Interviewer: The starting design is an antibody Fv: VH: QVQLVQSGAEVKKPGASVKVSCKASGYSFTGYNMHWVRQAPGQGLEWMGYINPEKGRTKYHQNFKDRVTMTRDTSISTAYMELSRLRSDDTAVYYCARGKRRSIIGGVFAYWGQGTTVTVSS VL: DIVMSQSPSSLSASVGDRVTITCKSSQSLFSFWYDRNYLAWYQQKPGKSPKLLIYWAKRLQSGVPDRFSGSGSGTDFTLTISSLQPEDFATYYCQQYYSGVTFGQGTKLEIK

Its target is the UPF0473 protein Helmi_02360 from Heliobacterium modesticaldum: MDQEQENIIVLTDEDGNELEFEELDRVEVDGKEYAILLPLDDEEDEAIILRVEYEENGEEVFSHIEDDEEWEKVADFWQELSEEDGEEE

How does the antibody sit?

Designer: All structures and effects here come from computation, not experiment. Binder residues carry H: or L:, target residues have no prefix, and numbering is sequential along each chain. CDR-H3 rests against I49, W71 and W78, while CDR-L1 covers a patch including L11, L19 and F21. Around them, basic side chains pair with the target's acids.

Interviewer: Is binding preserved, improved or reduced following H:N33M, H:K59Y, H:I105K and L:R59H?

Designer: Reduced, the prediction says. H:K105 takes over the E44 salt bridge from H:K59, and H:M33 only grazes D45. In CDR-L2, histidine loses the arginine's bridges to E69 and E72, a plausible but unisolated cost.

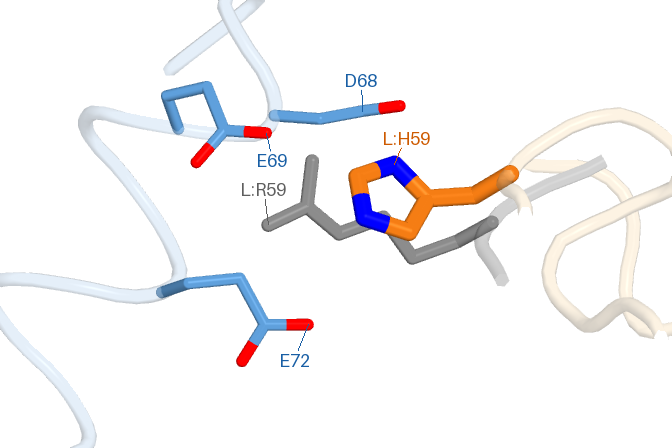
L:R59H near D68, E69 and E72, with the old side chain gray, the new orange and target residues blue. Here and below, any dashes link polar atoms that lie close in one sampled model; a bond that most other predictions lack is treated as absent in the text.

Interviewer: Would H:S28T disrupt binding?

Designer: No, modelled binding looks undisturbed. The CDR-H1 serine only brushes E83, whereas threonine hydrogen-bonds to E83 and E87. Those bonds bring no net benefit, so the parent sequence stays.

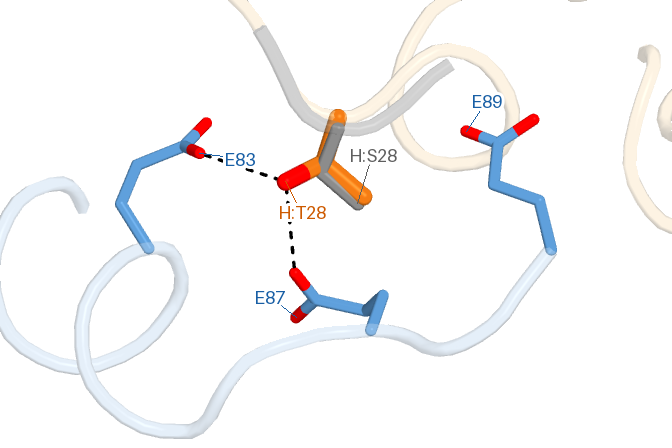
H:S28T near E83, E87 and E89.

Interviewer: Should I expect H:S103L to boost binding?

Designer: No, expect essentially no change. This CDR-H3 position keeps its backbone hydrogen bond with A47. Leucine adds packing against D45, probably an unrewarding partner for a hydrocarbon.

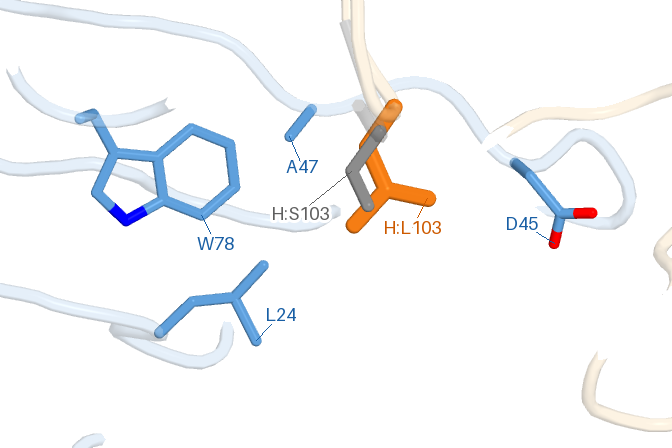
H:S103L near L24, D45, A47 and W78.

Interviewer: Do L:R36D and L:Y55L weaken or strengthen the grip?

Designer: They greatly weaken the predicted grip, and no reliable pose emerges. In the parent sequence, L:R36 engages I65, D68 and W71, while framework L:Y55 hydrogen-bonds to E72. Aspartate may repel D68, and leucine lacks the hydroxyl.

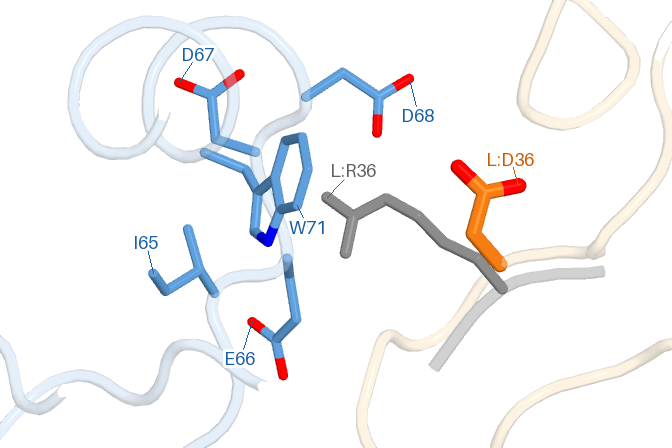
L:R36D near I65, D68 and W71.

Interviewer: Do H:G106L and L:F32S reduce the binder's hold?

Designer: Yes, the computed hold is reduced. Leucine trades glycine's backbone bond to E46 for packing against D45 and E46. In CDR-L1, serine loses the ring's packing against D13 and H64. Either could be responsible.

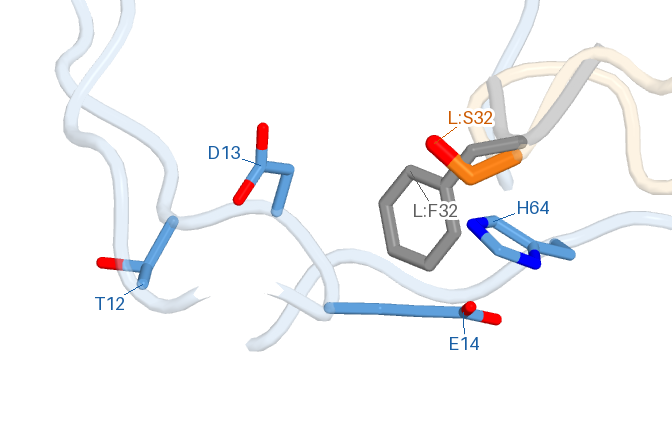
L:F32S near D13, E14 and H64.

Interviewer: Does the mutant with H:R102Y and H:S103R retain less affinity than the parent sequence?

Designer: No, it is predicted to hold slightly more, and becomes the parent sequence. Tyrosine extends position 102's contact from S82 to W78 and Q79. H:R103 keeps the A47 backbone bond and also reaches W78. Covering that helix more fully may explain the gain.

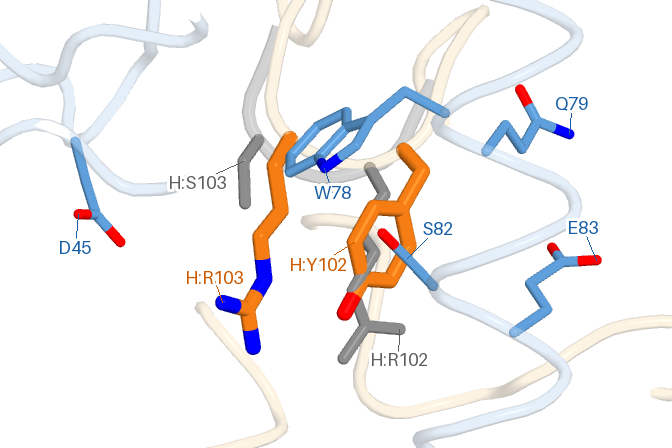
H:S103R and H:R102Y near D45, W78, Q79 and S82.

Interviewer: Is binding preserved, improved or reduced following H:R101E and H:G106I?

Designer: Preserved, by prediction, so neither is kept. Glutamate replaces salt bridges to E72 and D76 with like-charge encounters. Isoleucine exchanges the E46 backbone bond for packing against E44 and E46, which might compensate.

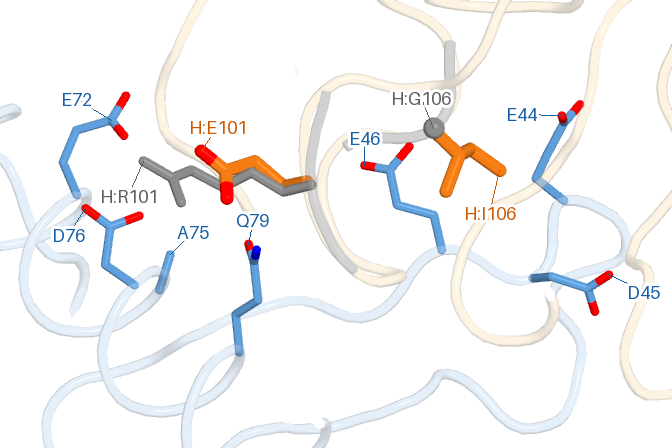
H:R101E and H:G106I near E44, E46, E72 and D76.

Interviewer: Would L:W56S disrupt binding?

Designer: No, it slightly enhances predicted binding and carries forward. The CDR-L2 tryptophan lies against D68 and W71, whereas serine makes no lasting contact. L:R36 picks up W71, but the contacts don't clearly explain the gain.

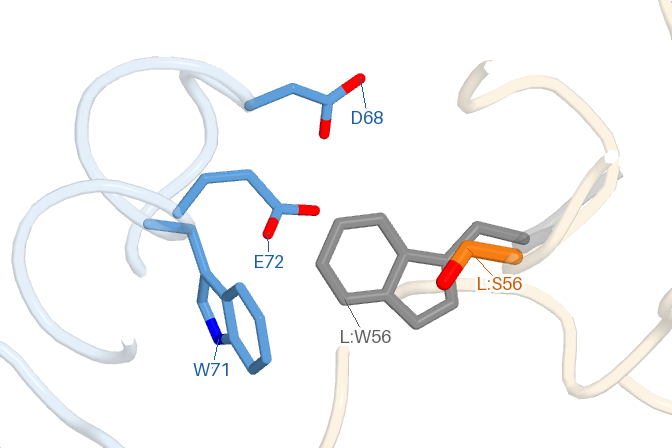
L:W56S near D68, W71 and E72.

Interviewer: Should I expect a boost from H:G31F, H:R101E, H:G106I and L:Y38L?

Designer: No, expect a decline. H:F31 newly reaches S82, E83 and G86, and H:I106 leans on E46, but H:E101 faces E72 and D76 with like charge and loses W71 and A75. Neither L:Y38 nor its replacement contacts the target steadily here. Repulsion may contribute, though the earlier H:R101E mutant tolerates it.

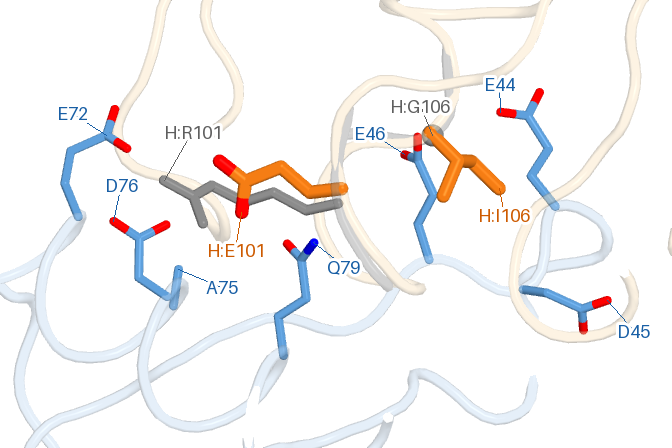
H:R101E and H:G106I near E46, E72, A75 and D76.

Interviewer: Do H:Y32H, H:G99D, H:G106I and L:S56W weaken or strengthen the grip?

Designer: They strengthen it slightly in the model, and all enter the parent sequence. H:I106 adds packing against D45 and E46 while keeping the backbone bond, and the restored L:W56 meets W71. H:H32 keeps the Q79 bond but loses E83, and position 99 still has no stable contact. The added packing may help, but no substitution is isolated.

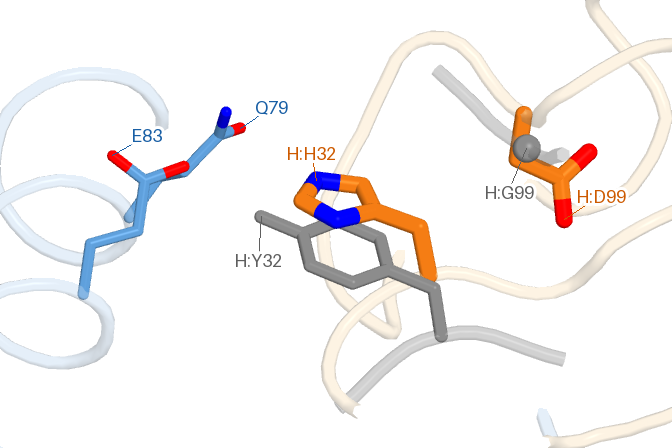
H:Y32H and H:G99D near Q79 and E83.

Interviewer: Do H:H32V, H:Y102H, L:W33I and L:Y34W reduce the hold?

Designer: Yes, the predicted hold falls sharply. H:H102 and L:W34 keep their predecessors' packing partners, while H:V32 loses Q79. L:I33 gives up L11, D13 and F21, suggesting that this largely hydrophobic patch needs a broad ring.

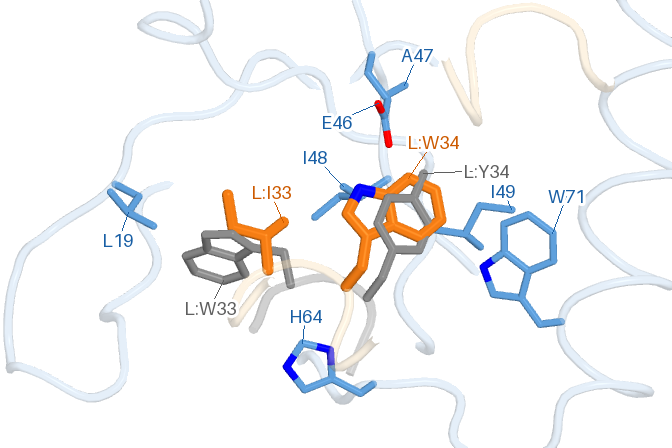
L:W33I and L:Y34W near L19, E46, I48 and W71.

Interviewer: Does the mutant with L:Y34V, L:R36F, L:W56H and L:R59A retain less affinity?

Designer: Yes, it is computed to retain less. Removing the arginines costs their bridges to D68 and E69, although L:K58 now pairs with D68. Valine keeps only I48, and histidine scarcely reaches W71. Both lost charge and lost packing probably matter.

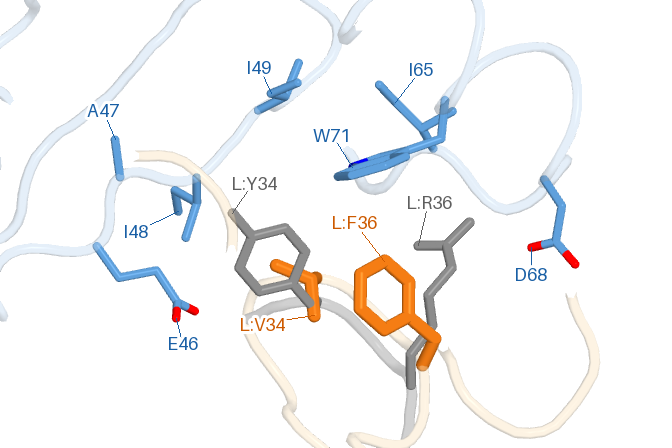
L:Y34V and L:R36F near I48, D68 and W71.

Interviewer: Is binding preserved, improved or reduced following L:F32S alone?

Designer: Predicted binding is reduced. Serine keeps the backbone bond to H64 but loses packing against D13, E14 and H64. The ring's surface therefore seems valuable even against polar residues.

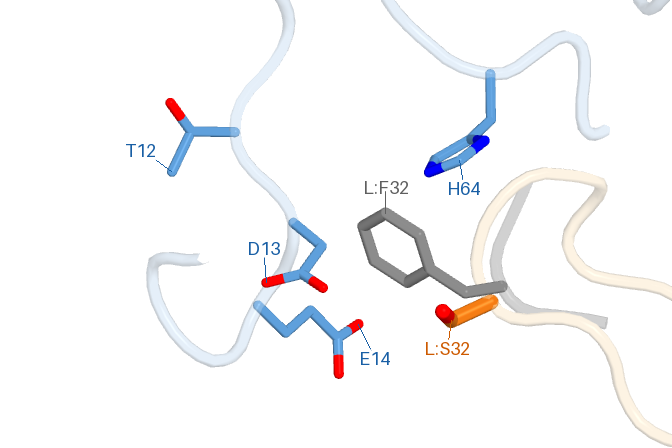
L:F32S near D13, E14 and H64.

Interviewer: Would L:D35R disrupt binding?

Designer: No, it enhances modelled binding and joins the parent sequence. The CDR-L1 aspartate touches H64 and sits near the similarly negative E66. Arginine lies against both, probably relieving repulsion, although no salt bridge appears.

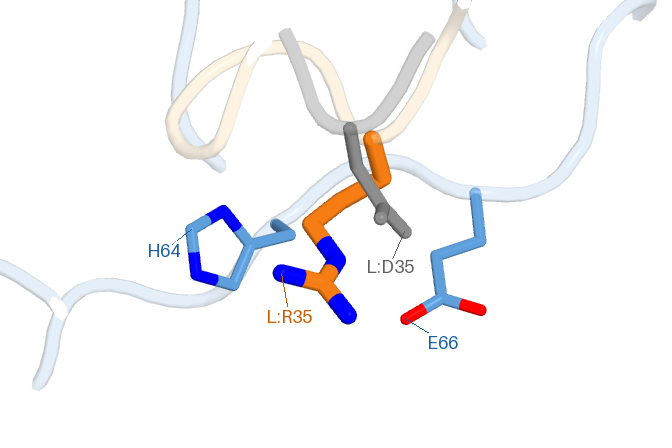
L:D35R near H64 and E66.

Interviewer: Should I expect H:R103S to boost binding?

Designer: No, expect a steep decline. The A47 backbone bond survives, but serine loses W78, and neighbouring H:Y102 loses W78 and S82. Arginine's long side chain may brace this loop against the helix. The earlier leucine meets D45 instead and brings no gain.

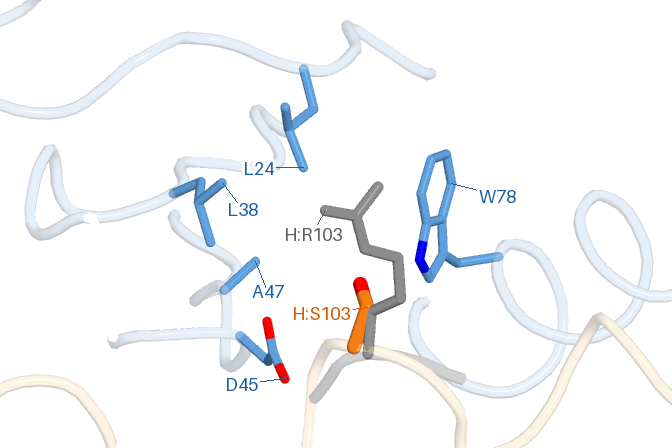
H:R103S near D45, A47 and W78.

Interviewer: Do H:I105R and L:F32S weaken or strengthen the grip?

Designer: They weaken the predicted grip severely, leaving no trustworthy pose. In the parent sequence, H:I105 rests on W71, and L:F32 on D13, E14 and H64. L:F32S already hurts alone, and arginine may add to the damage by disturbing a hydrophobic contact.

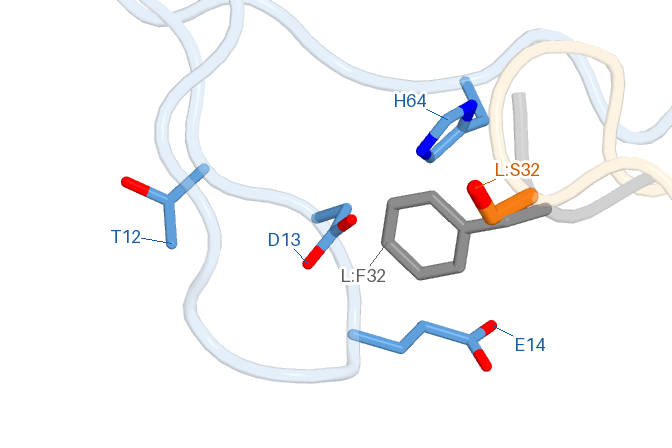
L:F32S near D13, E14 and H64.

Interviewer: Do H:G31F and L:R35D reduce the hold?

Designer: Yes, the computed hold is reduced. Phenylalanine reaches S82, E83 and G86, which glycine does not, but aspartate puts negative charge back beside E66. That fits the preference for arginine seen with the single substitution.

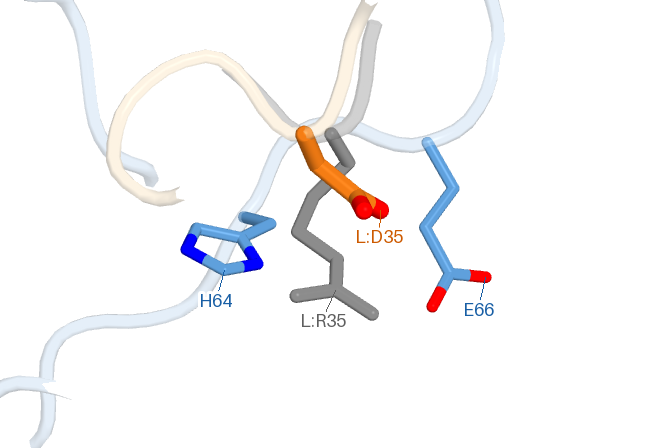
L:R35D near H64 and E66.

Interviewer: Which design ranks best overall?

Designer: The one carrying H:Y32H, H:G99D, H:R102Y, H:S103R, H:G106I and L:D35R, with L:W56 restored. It is predicted to bind far better than the start, with moderate confidence in its interface: VH: QVQLVQSGAEVKKPGASVKVSCKASGYSFTGHNMHWVRQAPGQGLEWMGYINPEKGRTKYHQNFKDRVTMTRDTSISTAYMELSRLRSDDTAVYYCARDKRYRIIIGVFAYWGQGTTVTVSS VL: DIVMSQSPSSLSASVGDRVTITCKSSQSLFSFWYRRNYLAWYQQKPGKSPKLLIYWAKRLQSGVPDRFSGSGSGTDFTLTISSLQPEDFATYYCQQYYSGVTFGQGTKLEIK

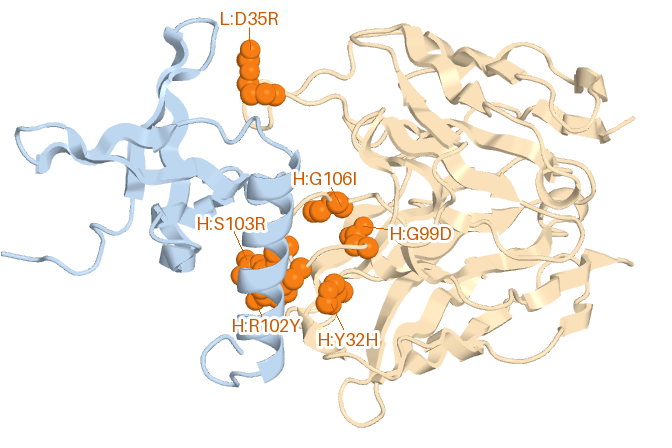
The final complex, with the target pale blue, the binder pale orange and side chains differing from the start as orange spheres.

Interviewer: What does this target want from a binder?

Designer: The predictions favor broad packing surrounded by positive charge. In CDR-H3, that means aromatic H:Y102 and long H:R103 against W78, with hydrophobic H:I104 and H:I105 against W71. In CDR-L1, they favor rings at L:F32, L:W33 and L:Y34, and arginine at L:R35 beside E66. L:R36 and L:R59 supply salt bridges to D68 and E69.

Single substitutions support H:R103, L:F32 and L:R35 most directly, while the rest is inferred from contacts and combined mutants. The predictions disfavor shrinking those CDR-L1 rings, cutting H:R103 back to serine, or placing acids near E66 and D68. Extra contacts with the target's acidic tail show no clear benefit.